# A Nanobody Against the Helix and Strands of Ribosomal Protein L38e

A glutamate on a helix stands out at this site, accepting hydrogen bonds from both CDR2 and CDR3 of the starting nanobody. It belongs to our target, the archaeal 50S ribosomal protein L38e.

Target: MEVEIKEVNIMPEEITDVEKFLEIAKTRASECRIKKSGEHVKIKLRTPSKLYTLKTDSAHAEEILKQIEIEHIEM

Starting nanobody: EVQLLESGGGLVQAGDSLRLSCAASGRGAGNLNMGWFRQAPGKEREFVAAITRLFDSTYYADSVKGRFTISRDNAKNTVYLQMNSLKPEDTAIYYCAAVRRFLYSRLGRRDYYDYWGQGTQVTVSS

Here is the predicted structure of the unmutated complex.
Amino acid sequence: MEVEIKEVNIMPEEITDVEKFLEIAKTRASECRIKKSGEHVKIKLRTPSKLYTLKTDSAHAEEILKQIEIEHIEM
Amino acid sequence: EVQLLESGGGLVQAGDSLRLSCAASGRGAGNLNMGWFRQAPGKEREFVAAITRLFDSTYYADSVKGRFTISRDNAKNTVYLQMNSLKPEDTAIYYCAAVRRFLYSRLGRRDYYDYWGQGTQVTVSS
């Protein structure tokens, strides 16, 4: 049973530089997804070529998300 | 379908407190960003407060900041608005509003919200 979800098969790139991550969100990203597990938060930006992931905690995640103008989808 | 039911409105004197409740029911009621708006006679419906689903972070209109507190009981899918130090200018119909999507810059916009309660009247006499 193959699932049509393709995100796990894309070459993801982890980014630690918040300013670079926000630039991608502003200029290239079409989708923003969030997975929160306790205090650990992954924010994922989908672009035509790559899936970028920033890993952080709840407080920093919210600060970052306030600056992103793409609707946030909870995973 | 999500339904919102407000309660707790009434007539009070200036300086009094009131607590409004908004119970959400229906499919997906636990996955909502929720807020309060109010409409005074002859005015447009305006933002009062919001609480986000994912982080439980709270946002307030300047006119109520420090006096009103929004909170959530996730077990009951219920949002509360604690209104302290009430003033006559707080007199309005208070509406509960909800939306599944999440965008911080739009939490204060009434057109961003998909679900609305019927409203509860708050009247503050001098």

Every structure and outcome here is a model's prediction rather than a measurement. Numbering is sequential along each chain, not by an antibody scheme.

That glutamate is the target's Glu62, and its binder partners are Ser57, Tyr59 and Tyr104. Beside the helix lie the target's strands, carrying Ile34, Lys36, His72 and Glu74, and a loop carrying Glu69 and Glu71. Swaps are always in the binder, and each mutant is compared with its parent, the best design so far.

## The helix face and acidic loop

Introducing phenylalanine 55 to leucine, arginine 101 to serine and tyrosine 104 to threonine sharply lowers predicted affinity. In the parent, Phe55 rests on the target's Lys36, Ser58, Ala61, Glu62 and Leu65; Tyr104 on Glu62, Leu65, Lys66 and His72; and Arg101 forms a salt bridge with Glu71. With all three shortened, the model cannot place the binder reliably.

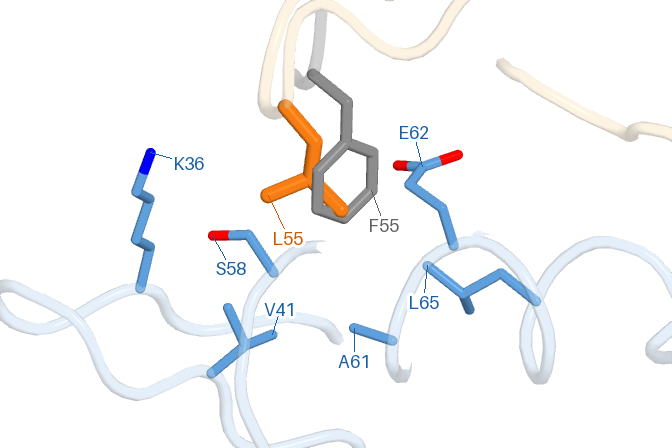
Phenylalanine 55 to leucine near target Lys36, Glu62 and Leu65, with the old side chain gray, the new orange and the target blue. The close-ups each come from a single predicted structure, whose polar contacts are dashed; the discussion ignores those that don't recur across predictions.

Per the model, binding after phenylalanine 55 to valine and arginine 101 to lysine moves far downward. No dependable pose emerges. Lysine keeps the positive charge, so suspicion falls on valine, probably too small to span helix and strand.

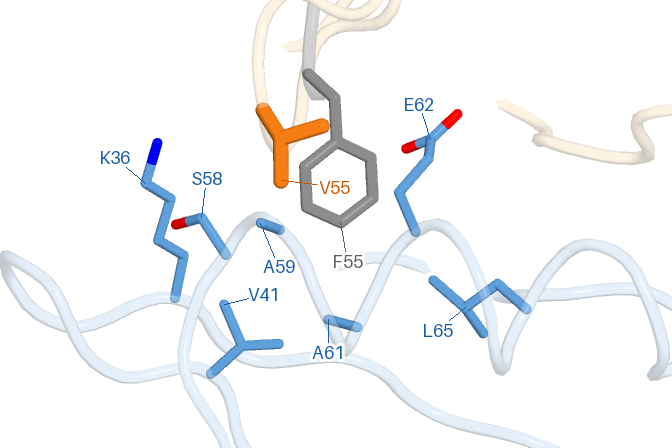
Phenylalanine 55 to valine near target Lys36, Ala61 and Leu65.

In our computational screen, arginine 101 to lysine with tyrosine 112 to phenylalanine is predicted to strengthen binding. Lys101 preserves the salt bridge to target Glu71. Phe112 packs against that glutamate, which the tyrosine only grazed, and binder Leu103 joins it, although Phe102 stops packing on target His72. Closer packing around Glu71 may explain the gain. This mutant becomes the parent.

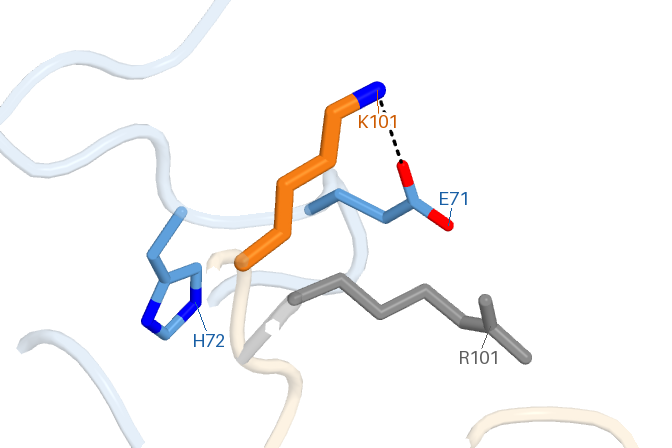
Arginine 101 to lysine beside target Glu71 and His72.

## The strand surface

Leucine 54 to isoleucine with lysine 101 to arginine, versus the parent: about equivalent in predicted binding. Ile54 covers the same target residues, Ile34, Lys36 and Glu74, and arginine retains the salt bridge. The parent stays.

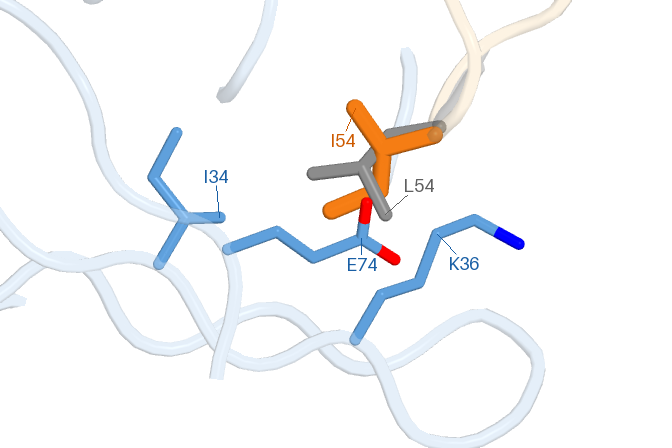
Leucine 54 to isoleucine against target Ile34, Lys36 and Glu74.

Introducing leucine 54 to phenylalanine, lysine 101 to arginine and phenylalanine 102 to valine greatly decreases predicted affinity. The pose becomes uncertain. Arginine was just tolerated, so perhaps a ring crowds the patch Leu54 covered, or valine disturbs the backbone hydrogen bond from position 102 to target His72.

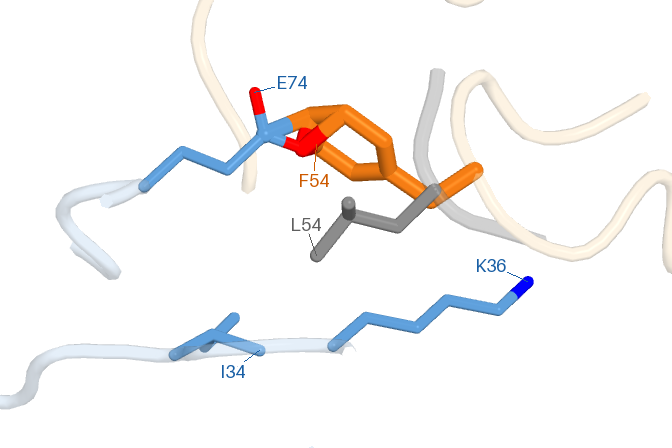
Leucine 54 to phenylalanine near target Ile34, Lys36 and Glu74.

Modelled binding after asparagine 33 to arginine, arginine 53 to asparagine and arginine 100 to asparagine falls steeply. Arg33 upgrades a hydrogen bond with target Glu74 to a salt bridge, but position 53 surrenders its own, and position 100 loses its faint contact there. Binder Leu103 also leaves target Glu71. Less positive charge facing an acidic surface may contribute.

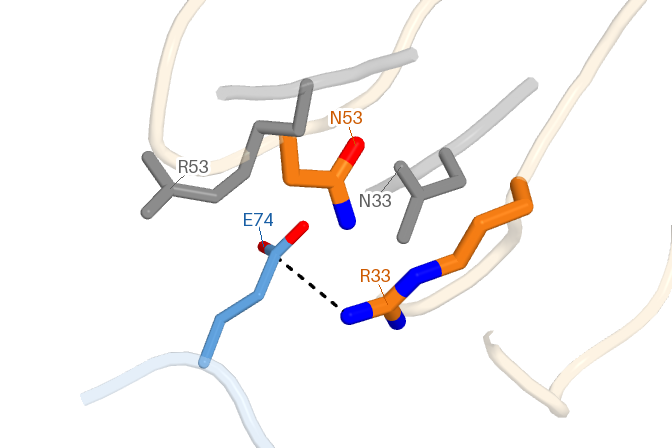
Asparagine 33 to arginine and arginine 53 to asparagine around target Glu74.

Arginine 53 to tyrosine with phenylalanine 55 to isoleucine is predicted to weaken binding greatly. The binder shifts. Tyr53 trades the salt bridge to target Glu74 for packing on Lys36 and Met75, while Ile55 stays on the helix but loses Lys36, Ala61 and Leu65. Binder Leu54 no longer packs on the strands, and new hydrogen bonds apparently cannot compensate.

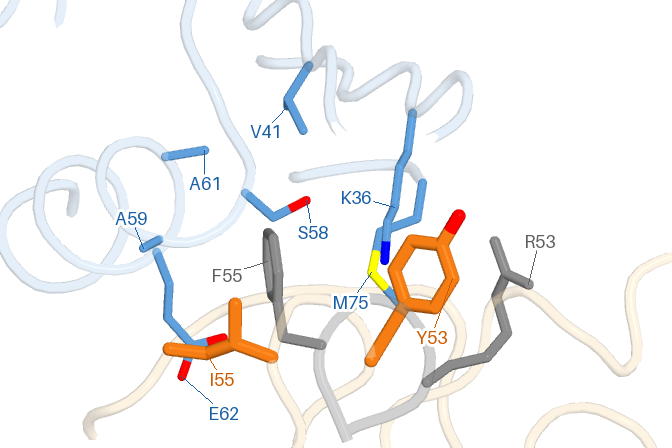
Phenylalanine 55 to isoleucine and arginine 53 to tyrosine near target Lys36, Glu62 and Met75.

## The strand edge and CDR3

Lysine 101 to asparagine, phenylalanine 102 to leucine and tyrosine 104 to asparagine, versus the parent: much weaker in prediction. No convincing pose remains. Asparagine offers neither lysine's charge for target Glu71 nor tyrosine's broad face for the helix, though the swaps cannot be judged separately.

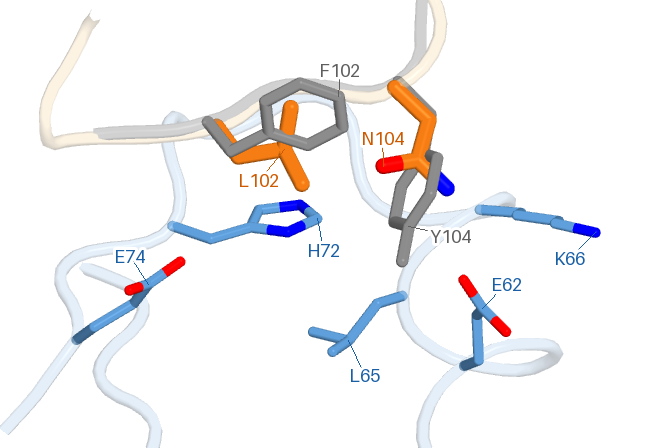
Tyrosine 104 to asparagine and phenylalanine 102 to leucine, laid onto the parent's pose near target Glu62 and His72.

Introducing tyrosine 59 to valine and lysine 101 to threonine increases predicted affinity. Val59 gives up the hydrogen bond to target Glu62 and the packing on Lys66. Thr101 replaces the salt bridge with a hydrogen bond to target Glu71 and packs on Glu71, His72 and Ile73, while binder Phe102 settles onto Ile34, His72 and Glu74. A snugger fit along the strand plausibly outweighs the losses. This is the new parent.

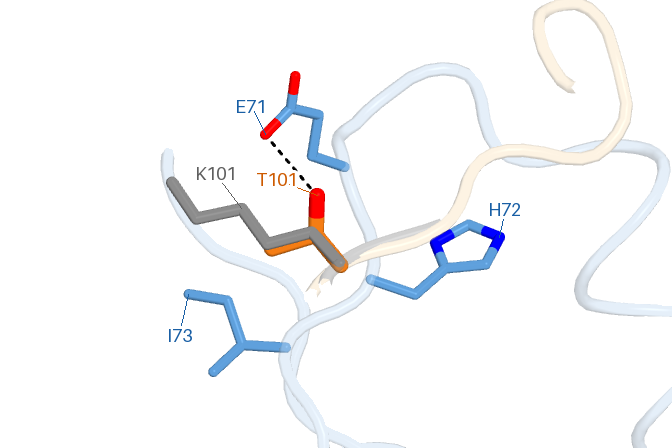
Lysine 101 to threonine beside target Glu71, His72 and Ile73.

Per the model, binding after asparagine 31 to serine and threonine 101 to arginine moves downward. Ser31 merely brushes target Glu74. Arg101 regains the salt bridge but loses target His72 and Ile73, and binder Asn33 and Phe102 both release Glu74, which may be the cost.

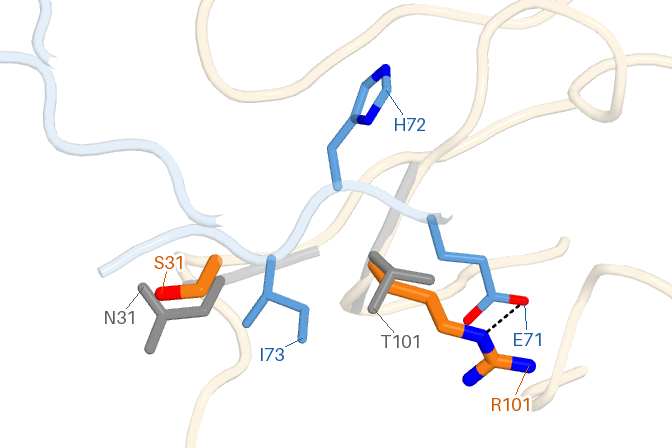
Threonine 101 to arginine, made with asparagine 31 to serine, near target Glu71, His72 and Ile73.

In our screen, leucine 54 to isoleucine, threonine 101 to arginine and phenylalanine 102 to leucine are together predicted to strengthen binding. Ile54 keeps leucine's contacts, and Arg101 again bridges to target Glu71. Leu102 retains its packing and backbone bond with target His72 but drops Ile34 and Glu74, and binder Asn33 loses its hydrogen bond. These contacts do not explain the gain. All three swaps carry forward.

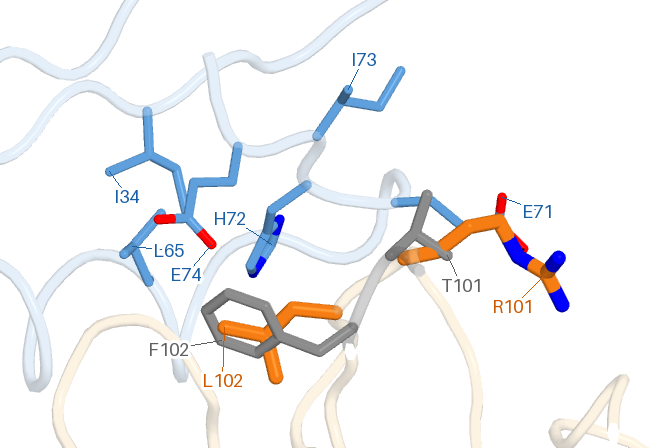
Phenylalanine 102 to leucine and threonine 101 to arginine near target Ile34, Glu71 and His72.

Leucine 102 to glutamate with tyrosine 104 to methionine, versus the parent: far weaker computed binding. The binder has no settled placement. Glutamate brings negative charge toward an already acidic stretch, and methionine lacks the hydroxyl that bonded target Glu62; either could hurt.

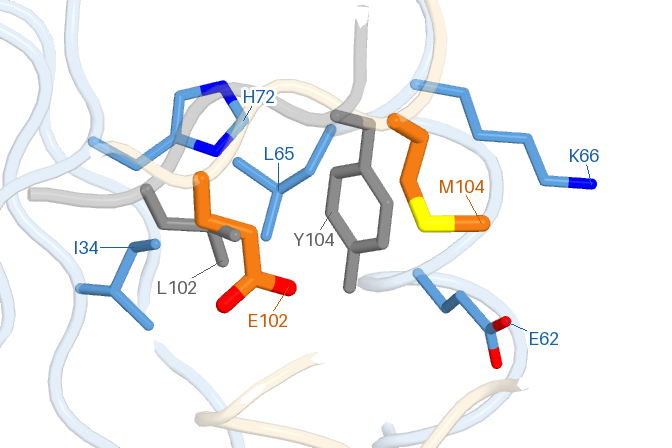
Tyrosine 104 to methionine and leucine 102 to glutamate near target Glu62, Leu65 and His72.

## Where CDR2 spans helix and strands

Introducing arginine 53 to isoleucine and phenylalanine 55 to arginine sharply reduces predicted affinity. The model finds no trustworthy pose. Arg53 only skims target Glu74 in this parent, so the likelier culprit is a charged chain replacing the ring against target Ala61 and Leu65.

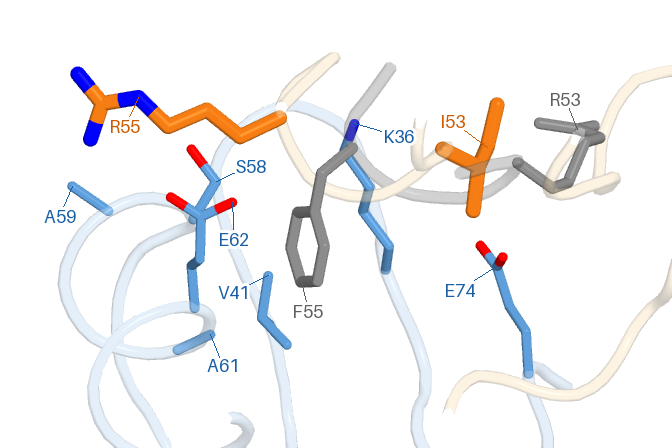
Phenylalanine 55 to arginine and arginine 53 to isoleucine near target Lys36, Glu62 and Glu74.

Modelled binding after phenylalanine 55 to leucine, serine 57 to asparagine and arginine 101 to glutamate drops a long way. The pose is unresolved. The ring is gone, the serine that bonded target Glu62 is altered, and Glu101 would be expected to repel target Glu71.

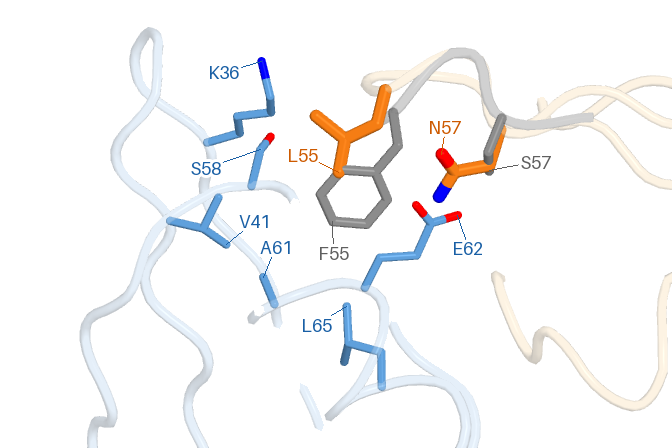
Phenylalanine 55 to leucine and serine 57 to asparagine, laid onto the parent's pose near target Lys36 and Glu62.

Arginine 53 to leucine, isoleucine 54 to valine and leucine 102 to isoleucine are predicted to weaken binding severely. No reliable pose survives these modest-looking swaps. Valine may underfill the patch at target Ile34, and branching near the backbone at 102 may hinder pairing with target His72.

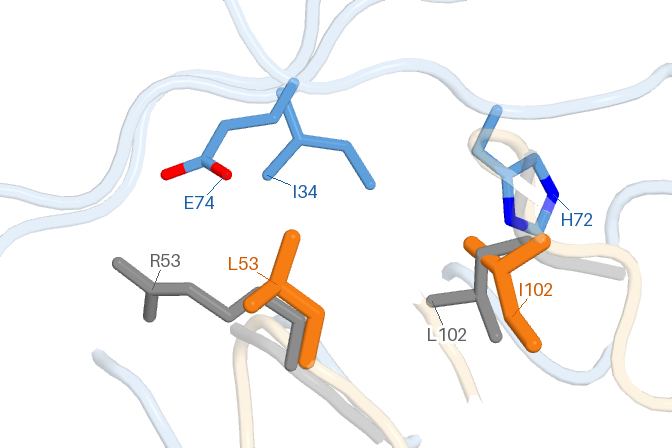
Leucine 102 to isoleucine and arginine 53 to leucine near target Ile34, His72 and Glu74.

Phenylalanine 55 to asparagine with tyrosine 104 to lysine, versus the parent: far weaker in the model. Placement is again doubtful. Both rings that covered target Leu65 give way to polar side chains, presumably poor partners for its hydrocarbon surface.

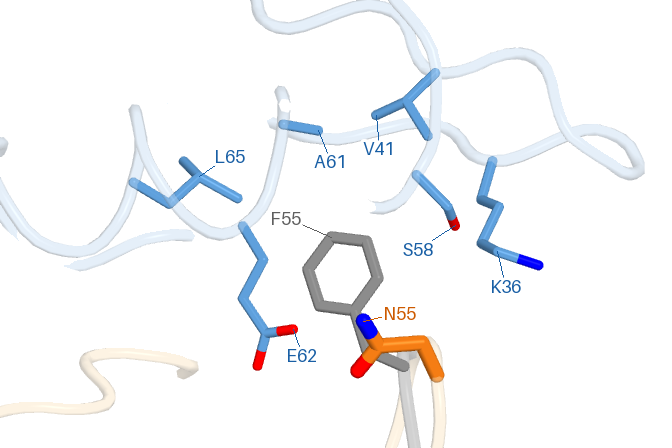
Phenylalanine 55 to asparagine, laid onto the parent's pose near target Ala61 and Leu65.

## The helix and loop glutamates

Introducing leucine 103 to valine and tyrosine 104 to phenylalanine decreases predicted affinity. Val103 keeps target Glu69 and adds Glu71. Phe104 preserves the packing on the helix but cannot hydrogen-bond to target Glu62, which suggests that the hydroxyl matters.

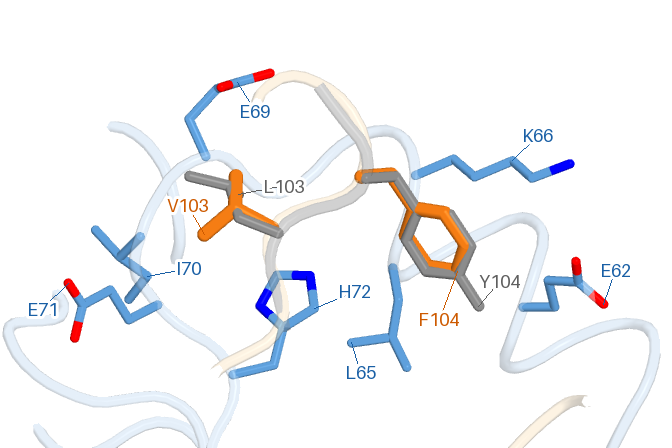
Tyrosine 104 to phenylalanine and leucine 103 to valine near target Glu62, Lys66 and Glu69.

Per the model, binding after serine 57 to glycine and serine 105 to histidine moves far downward. Gly57 scarcely reaches target Glu62, and His105 only leans on target Glu69. Each serine donated a hydrogen bond to its carboxylate, and losing both probably explains the fall.

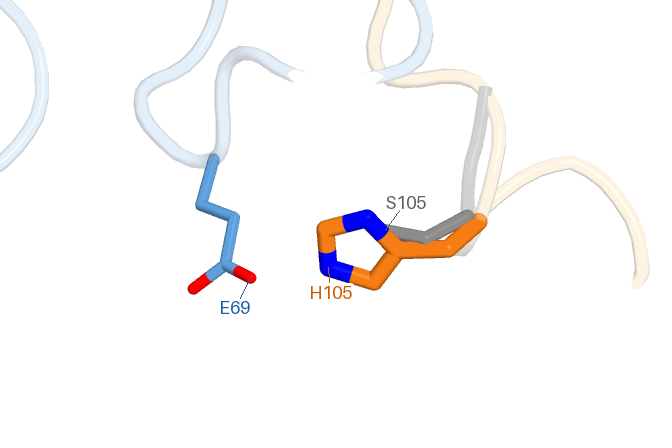
Serine 105 to histidine beside target Glu69.

In our screen, arginine 101 to glycine with tyrosine 104 to glutamine is predicted to weaken binding greatly. The model cannot settle on a pose. Glycine offers target Glu71 no side chain, and glutamine, though able to hydrogen-bond, lacks the ring that lay along the helix.

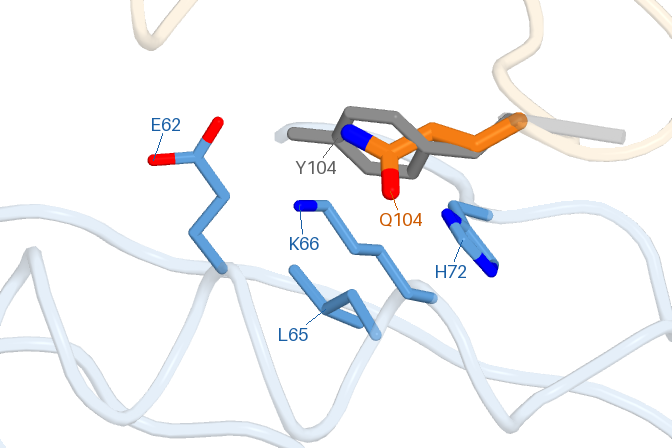
Tyrosine 104 to glutamine near target Glu62, Leu65, Lys66 and His72.

## What this target wants

The best design carries leucine 54 to isoleucine, tyrosine 59 to valine, phenylalanine 102 to leucine and tyrosine 112 to phenylalanine, with arginine restored at 101. It has a confidently modelled interface and is predicted to bind far better than the start.

Final design: EVQLLESGGGLVQAGDSLRLSCAASGRGAGNLNMGWFRQAPGKEREFVAAITRIFDSTVYADSVKGRFTISRDNAKNTVYLQMNSLKPEDTAIYYCAAVRRLLYSRLGRRDFYDYWGQGTQVTVSS

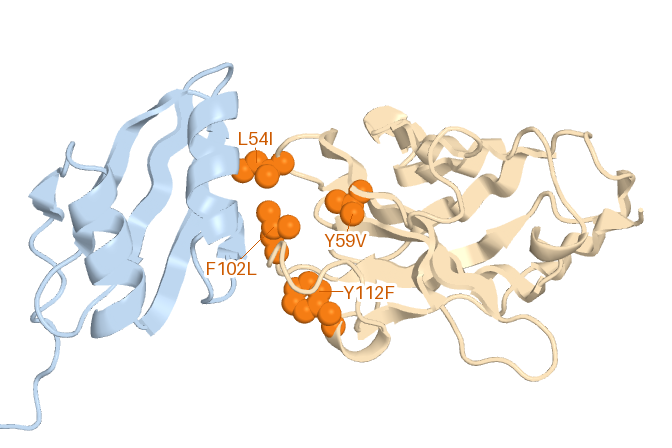
The final complex, with the target pale blue, the binder pale orange and side chains differing from the start as orange spheres.

The predictions favor two binder rings on the helix: Phe55, reaching from target Lys36 to Leu65, and Tyr104, whose hydroxyl bonds Glu62. Every mutant replacing either fares worse, though always alongside other swaps. They also favor small hydrogen-bond donors, Ser57 and Ser105, for target Glu62 and Glu69, whereas binder Tyr59 appears dispensable.

Along the strands, the model prefers leucine or isoleucine at binder position 54, and leucine or phenylalanine at 102, with its backbone paired to target His72. Position 101 can meet target Glu71 with arginine, lysine or threonine, depending on its neighbors. The predictions argue against losing either helix-facing ring, stripping the serine hydroxyls, placing valine or isoleucine at 102, or bringing negative charge toward the target's glutamates.